The target, a SnoaL-like domain-containing protein: MSTSAKQVVREFYRSNILKDESVLNKYIHPELVLIWNSSNGLTIMNYDDIVAFFNEIRRTYADLRIEVSHLLEDSGHVTIRYKYYIRTIENPDEELGIAHFIAIWEIKDGKLYRGHQVSQPVTDRDDTSESYHRVKV

The starting design, a 74-residue minibinder: MSLREMVQRAIRRLLAEAQGNEKLRPFVDELRRIFQGDAQKLFDEHGDRLTLHQVRELIAQMHFIVIIMLFHPQ

A model of the two together, with the target as the first chain:
Amino acid sequence: MSTSAKQVVREFYRSNILKDESVLNKYIHPELVLIWNSSNGLTIMNYDDIVAFFNEIRRTYADLRIEVSHLLEDSGHVTIRYKYYIRTIENPDEELGIAHFIAIWEIKDGKLYRGHQVSQPVTDRDDTSESYHRVKV
Amino acid sequence: MSLREMVQRAIRRLLAEAQGNEKLRPFVDELRRIFQGDAQKLFDEHGDRLTLHQVRELIAQMHFIVIIMLFHPQ
Repeated sequence: MSTSAKQVVREFYRSNILKDESVLNKYIHPELVLIWNSSNGLTIMNYDDIVAFFNEIRRTYADLRIEVSHLLEDSGHVTIRYKYYIRTIENPDEELGIAHFIAIWEIKDGKLYRGHQVSQPVTDRDDTSESYHRVKV
Repeated sequence: MSLREMVQRAIRRLLAEAQGNEKLRPFVDELRRIFQGDAQKLFDEHGDRLTLHQVRELIAQMHFIVIIMLFHPQ
């Protein structure tokens, strides 16, 4: 029985990526390609890059939480809009929003296979949850 | 540890993590120019325009930028 593409994406982004060692192998296709346009330029990542990226996140921050506002599926593509919140090692009692994302995923063999992602840093805002208010996912 | 000292440590850690990577050298040089000395000096010079929360957000975002840039094509 296969899990729907939407469910695969939902489960990945709900997972405790930093603390659960099985998450990346379970949800990330070994032939993954992620094309990511950030405000700092273009980044193209394969499976090993994804592993290294979350290792750097784990080394840098005490915690990562992902808040999802939208999860949509059409024509074999799953679109997700989400926000990263972190806690610093130095001040772990304070949660800080750092970036907004939209990613479009194609799933193969029940895993994230091809992604196109844009991101923007959180800037000049005190209300980190306002644009996510009233959104049910 | 005081809140000021925590901010100072976070800035020093960011600078240390960015050092030694040749493609990040211009970024490290700019960070040093902005944060030369310690967080106390930055906060004293810019505290009227930035809250402590905003300084913490900036530092967290700078760490994230450093991470992303490790994966940019050379």

The site combined a target helix bearing F53, I57 and T60, strands bearing W36, Y84, I98 and F101, and loops carrying charged residues. The binder laid its third helix across this surface, while its first helix formed salt bridges with the target's R59 and E90. Every structure here, and every gain, loss or lack of change, was computed rather than measured. Each variant was compared with the parent sequence, meaning the best design up to that point, and edited residues always belong to the binder.

The first variant combined E17L and P73Y. In helix 1, E17 had formed the salt bridge with target R59, while P73, in the tail, had only grazed target L42. The pair was predicted to diminish binding. The variant could not be placed reliably on the target, so its contacts were unknown. Leucine cannot form a salt bridge, which offered one explanation, but the tyrosine may also have contributed.

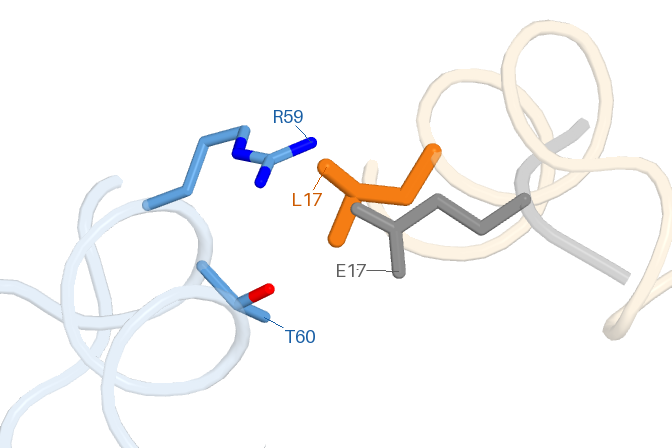
E17L beside target R59 and T60, with the old side chain in gray, the new one in orange and target residues in blue. Throughout, dashed lines are the polar contacts of just the one model drawn; the discussion ignores those that don't recur across predictions.

Q61L and F71I both altered helix 3. Q61 had rested against target I98 and hydrogen-bonded to the backbone of target V122, and F71 had nestled among the target's M45, D49, A52 and F53. These edits were predicted to diminish binding, and no dependable bound structure emerged. Leucine lacks glutamine's hydrogen-bonding amide and isoleucine lacks a broad ring, so either loss could have mattered.

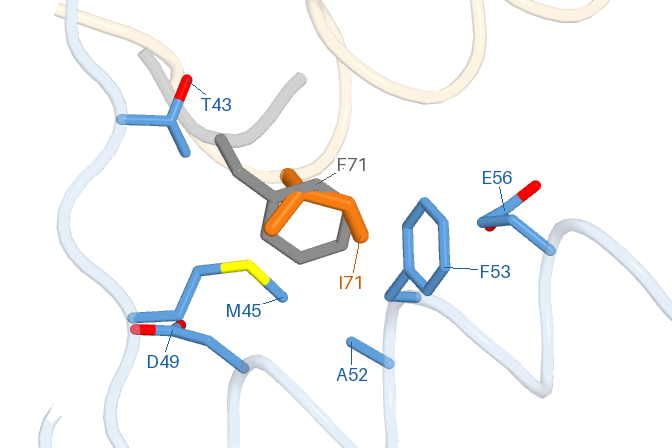
F71I among target M45, D49, A52 and F53.

L70V and F71A shortened neighbouring side chains, of which L70 had leaned on target E56 and F71 had covered the patch around target F53. Predicted binding diminished. The binder's position was uncertain, but a methyl group would probably have left most of the ring's space empty.

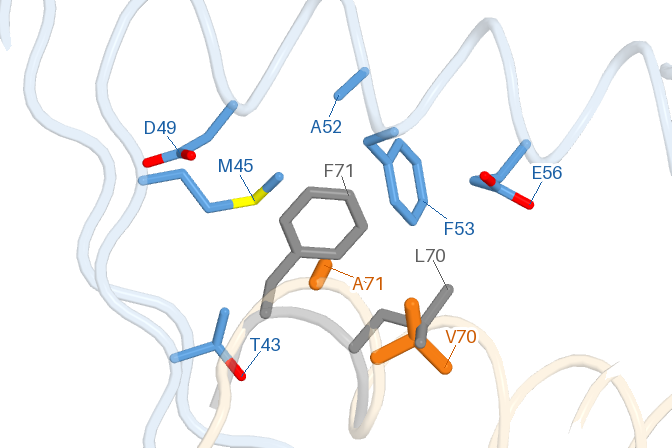
F71A and L70V near target M45, F53 and E56, with the variant superimposed on the parent's pose.

Another variant paired R9Y with F64Y. R9, in helix 1, had no lasting contact, whereas F64, in helix 3, had been surrounded by the target's W36, F53, I57, Y84, I98, A99 and F101. The combination was predicted to diminish binding sharply, and it gave no trustworthy complex. Burying a hydroxyl in a hydrophobic pocket is costly without room and a hydrogen-bond partner, which made F64Y the likelier cause, though it was not tested alone.

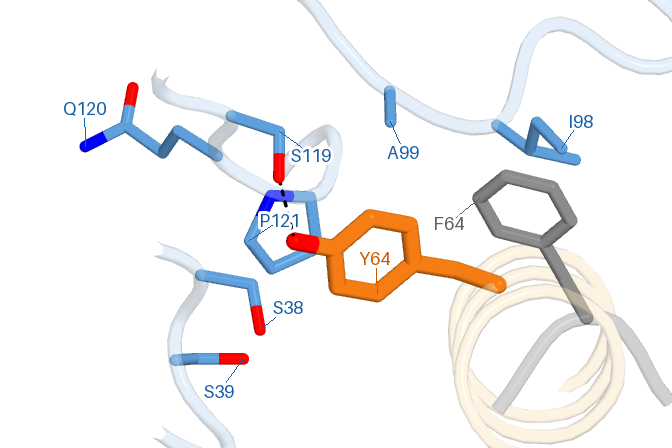
F64Y near target S38, I98, A99 and P121.

A10I enlarged a helix 1 residue that had brushed target E90, and I67V trimmed a helix 3 residue that had lain against the target's F53, E56, I57 and T60. Together they were predicted to diminish binding greatly. With no reliable placement to inspect, both looser packing at binder position 67 and crowding at position 10 remained plausible.

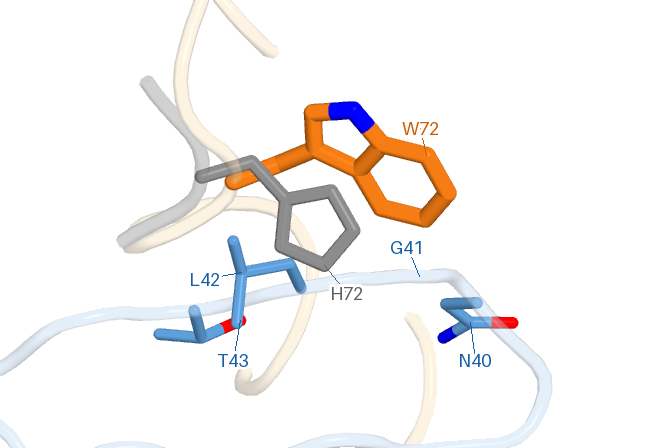
H72W beside target N40, G41, L42 and T43.



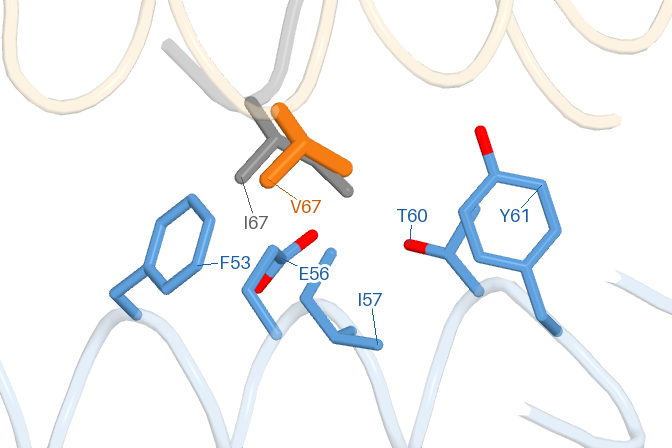
I67V against target F53, E56, I57 and T60.

Just before that variant, and from the same parent sequence, Q61F had been tried with H72W. Q61 had contacted target I98 and V122, and H72, in the tail, had touched target G41. This pair was predicted to diminish binding. Its bound arrangement was unresolved, so the lost glutamine hydrogen bond and the bulk of the new rings were only candidate causes.

A10V was combined with A60L. A10 had been at the fringe near target E90, while A60, in helix 3, had sat against target I86 and hydrogen-bonded through its backbone to target Y61. Modelled binding diminished steeply, and the binder found no convincing position. A leucine may have been too large for this close approach, although a branched residue at binder position 10 could also have disturbed the fold.

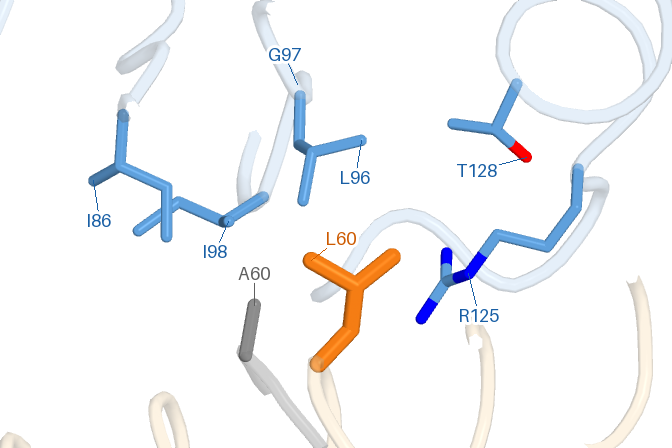
A60L near target I86, L96 and I98.

Next came E45R and L70A. E45, in helix 2, had made no persistent contact, and L70 had touched target E56. The edits were predicted to boost binding greatly. The new R45 formed a salt bridge with target D124, despite lying near the positive charge of target R125. Binder A70 had no lasting contact, binder H53 gained packing against target E94, and binder R13 lost its salt bridge to target E90. Reversing a charge near an aspartate plausibly helped, but alanine also favors helices, and the effects were not separated. Both edits entered the parent sequence.

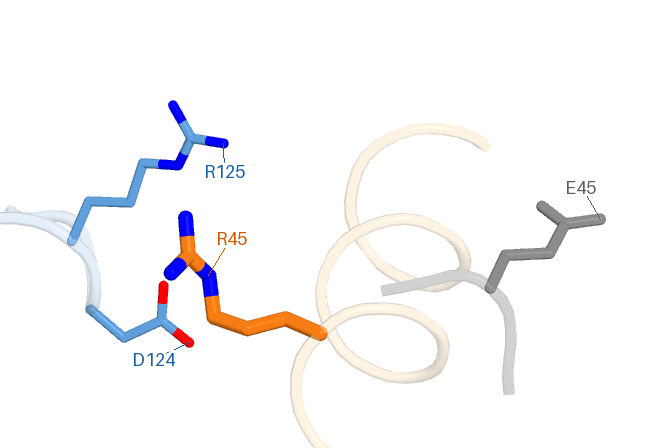
E45R beside target D124 and R125, with the old binder superimposed on the new pose.

E57R and Q61E changed charges along helix 3, where E57 had rested on target L96 and Q61 had engaged target I98 and V122. Binding was predicted to stay about the same. R57 only skimmed the target's L96, G97, V122 and D124. E61 still touched target I98 but lost the backbone hydrogen bond, and binder A60 lost contact with target I86. The effects may have been small or may have cancelled, and neither edit was kept.

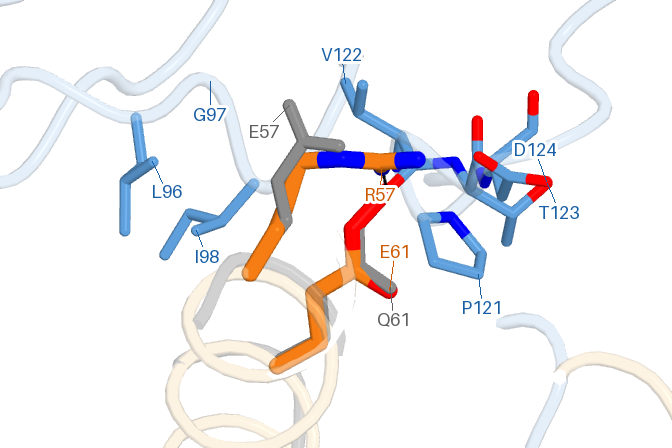
Q61E and E57R near target L96, I98, V122 and D124.

I67V and F71W altered residues that had both lain along the target helix and shared its F53. This variant was predicted to diminish binding markedly. Yet V67 kept the same partners, and W71 kept its own while adding target E56 and a hydrogen bond to the backbone of target D49. The contacts did not explain the loss, a reminder that touching more residues need not mean fitting better.

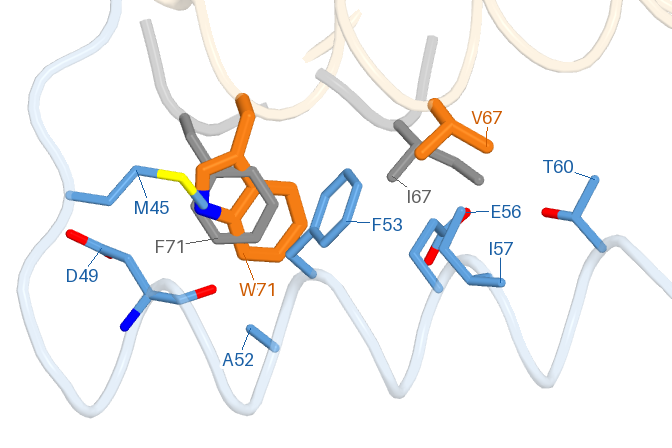
F71W and I67V along target D49, F53, E56 and I57.

E30D shortened a helix 2 residue that had glanced off target N40, and F71P replaced the ring lying against target M45 and F53. The prediction was for diminished binding. Neither new residue held a contact, and binder H72 let go of target G41 and T43, although binder E57 and Q61 gained hydrogen bonds to the backbone of target G97. Besides removing the ring, proline probably distorted the end of helix 3.

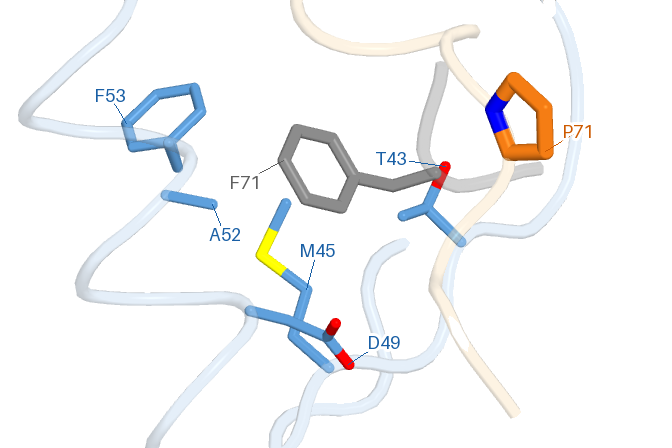
F71P near target T43, M45, D49, A52 and F53.

E57Q was paired with H72Y. In the parent sequence, E57 had touched target L96, and H72 had lain against target N40 and G41 with a hydrogen bond to target T43. Predicted binding was essentially unchanged. Q57 hydrogen-bonded to the backbone of target G97, and Y72 to target S38 and the backbone of target N40 and G41. Such bonds may merely have replaced bonds to water, and the parent sequence was retained.

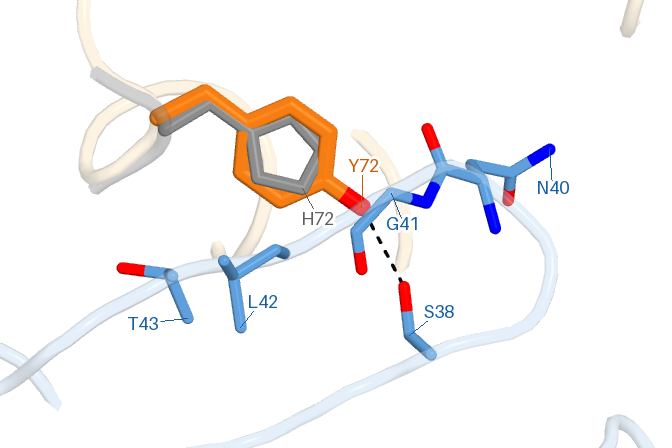
H72Y beside target S38, N40, G41, L42 and T43.

E57R and H72L changed the same residues, which had faced target L96 and the turn around target G41, respectively. This pairing was predicted to boost binding. R57 lay against target V122 and formed a salt bridge with target D127, while L72 settled on target G41 and T43. Binder Q61 gained a hydrogen bond to the backbone of target I98, and binder F64 lost touch with target A99. The charge pair and the leucine's packing could both have helped, but E57R had brought no gain alongside Q61E, so its context seemed to matter. Both edits were carried forward.

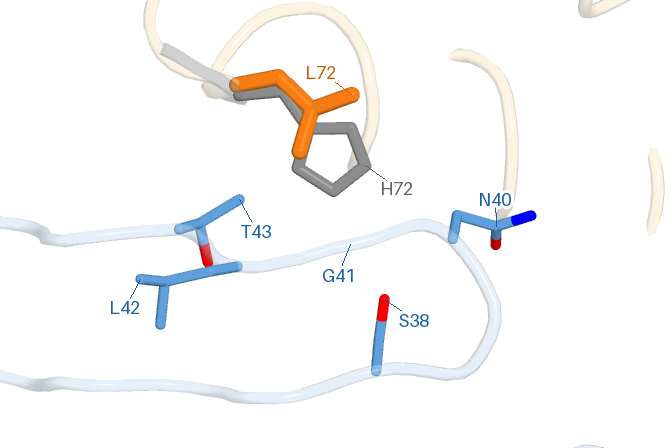
H72L beside target N40, G41 and T43.

L42F enlarged a helix 2 residue that had grazed target D124, and A60G removed the methyl group resting on target I86. They were predicted to diminish binding severely. F42 found no stable partner, and G60 kept only the backbone hydrogen bond to target Y61. Binder H46 lost its hydrogen bond to target D124, although binder R13 regained its salt bridge. Glycine may have left a gap and loosened helix 3, while phenylalanine may have shifted helix 2.

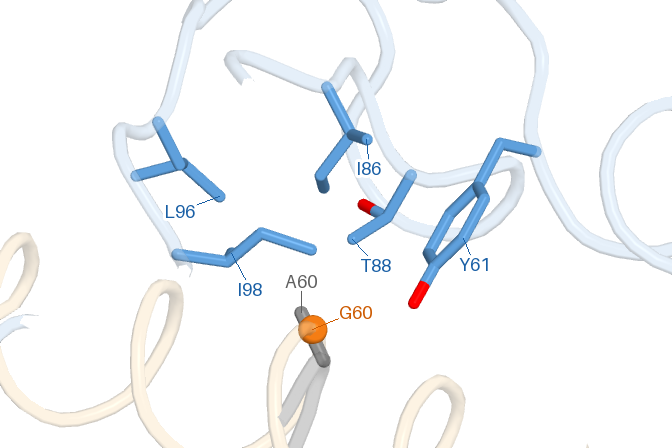
A60G near target Y61, I86 and I98.

H63K and I68P fell within helix 3, where H63 had packed against target T60 and Y61, and I68 against target W36. Computed binding diminished greatly. K63 kept target T60 and gained a salt bridge with target E90, but lost target Y61. P68 touched target W36 and F53, yet proline cannot donate a helical backbone hydrogen bond, so strain was a likely contributor.

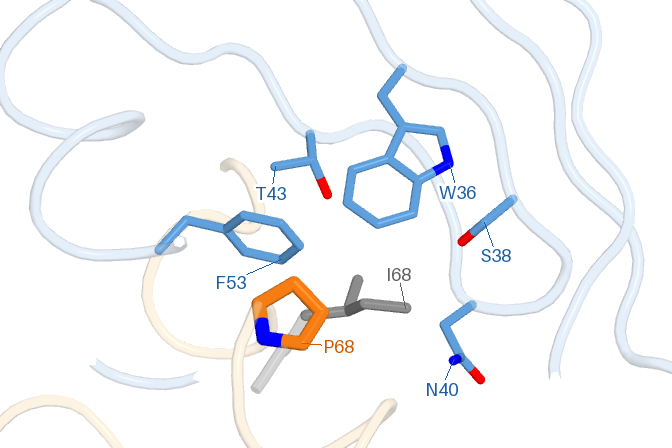
I68P near target W36, S38 and F53.

R56N was tried with F71W. R56, in helix 3, had hydrogen-bonded to target N91 and formed a salt bridge with target E94, while F71 had occupied its usual patch, now including target T43. The edits were predicted to diminish binding strongly. N56 hydrogen-bonded to target T88 and E94, and W71 to target D49, but the salt bridge was gone and binder H46 parted from target D124. Neutral bonds may have been poor substitutes for the charge pair, and since both variants with W71 fared badly, the larger ring was also suspect.

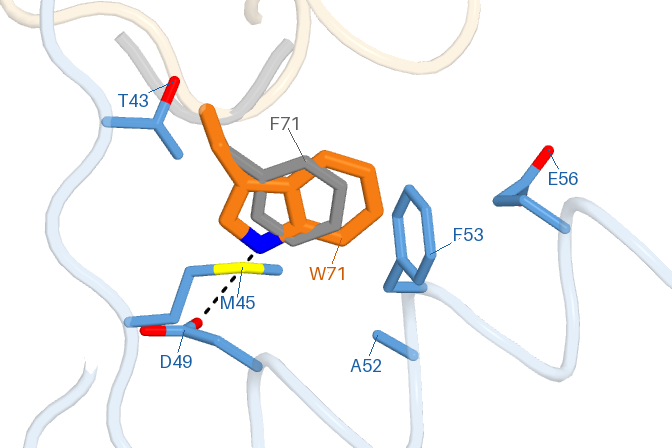
F71W among target T43, M45, D49, A52 and F53.

H46F replaced the helix 2 histidine that had hydrogen-bonded to target D124, and F71Y added a hydroxyl to the ring beside target A52 and F53. Binding was predicted to diminish substantially. F46 made no sustained contact, while Y71 lost target A52 and hydrogen-bonded to the backbone of target F53. The cost could have come from removing the aspartate's polar partner, repositioning the ring, or both.

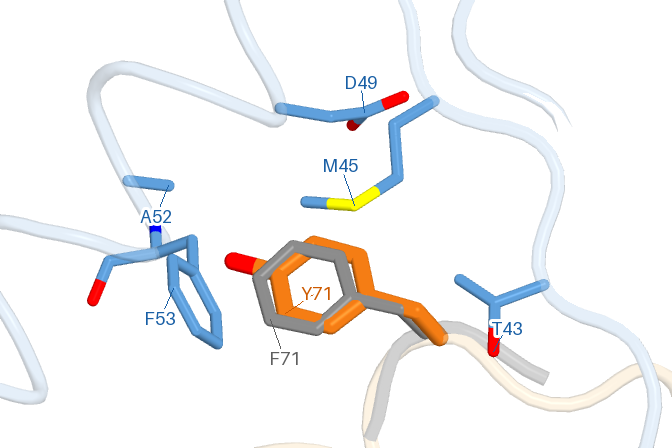
F71Y among target T43, M45, D49, A52 and F53.

R45V and I68F changed residues that had, respectively, paired with target D124 and rested on target W36. This variant was predicted to diminish binding by a wide margin. F68 reached additionally to the target's S38, N40, G41 and T43, but V45 held no contact and binder H46 also lost target D124. Releasing helix 2 from that loop seemed a likely cause, though crowding by the new ring could not be excluded.

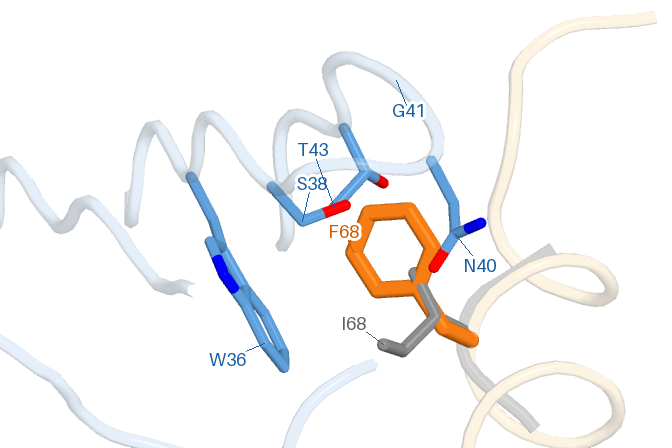
I68F near target W36, S38, N40, G41 and T43.

The best design overall carried E45R, E57R, L70A and H72L, which together were predicted to boost binding greatly over the start, with a confidently modelled interface.

Its sequence: MSLREMVQRAIRRLLAEAQGNEKLRPFVDELRRIFQGDAQKLFDRHGDRLTLHQVRRLIAQMHFIVIIMAFLPQ

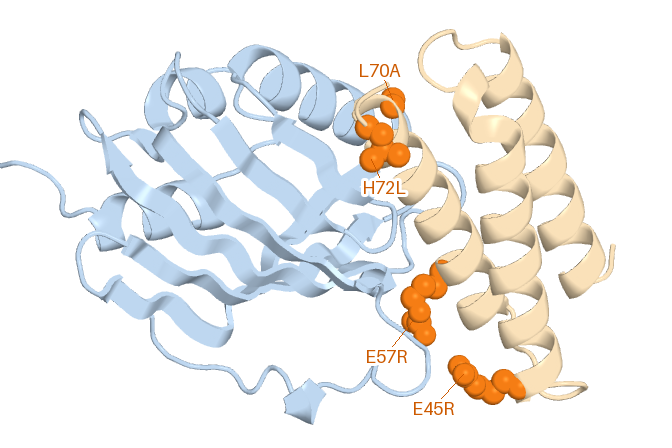
The final complex, with the target in pale blue, the binder in pale orange and side chains that differ from the start as orange spheres.

Against this target, the predictions favored an unbroken third helix with a closely fitted, largely hydrophobic face. Binder F64 filled the pocket around target W36, Y84 and F101, binder I67 and F71 lay along the target helix, and binder I68 met target W36. Alanine at binder position 60 and a hydrogen-bonding glutamine at 61 were never improved upon, while the best design accommodated alanine at 70 and leucine at 72.

Around that core, the predictions favored positive or hydrogen-bonding side chains facing the target's acidic loops: binder R45 and H46 at target D124, binder H53 and R56 at target E94, and binder R57 at target D127. They disfavored variants that put proline or glycine in helix 3, enlarged A60, added a hydroxyl to F64, shortened I67, replaced F71 or stripped away those polar partners. Because edits always came in pairs, these preferences remained inferences, with the most repeated support for keeping phenylalanine at binder position 71.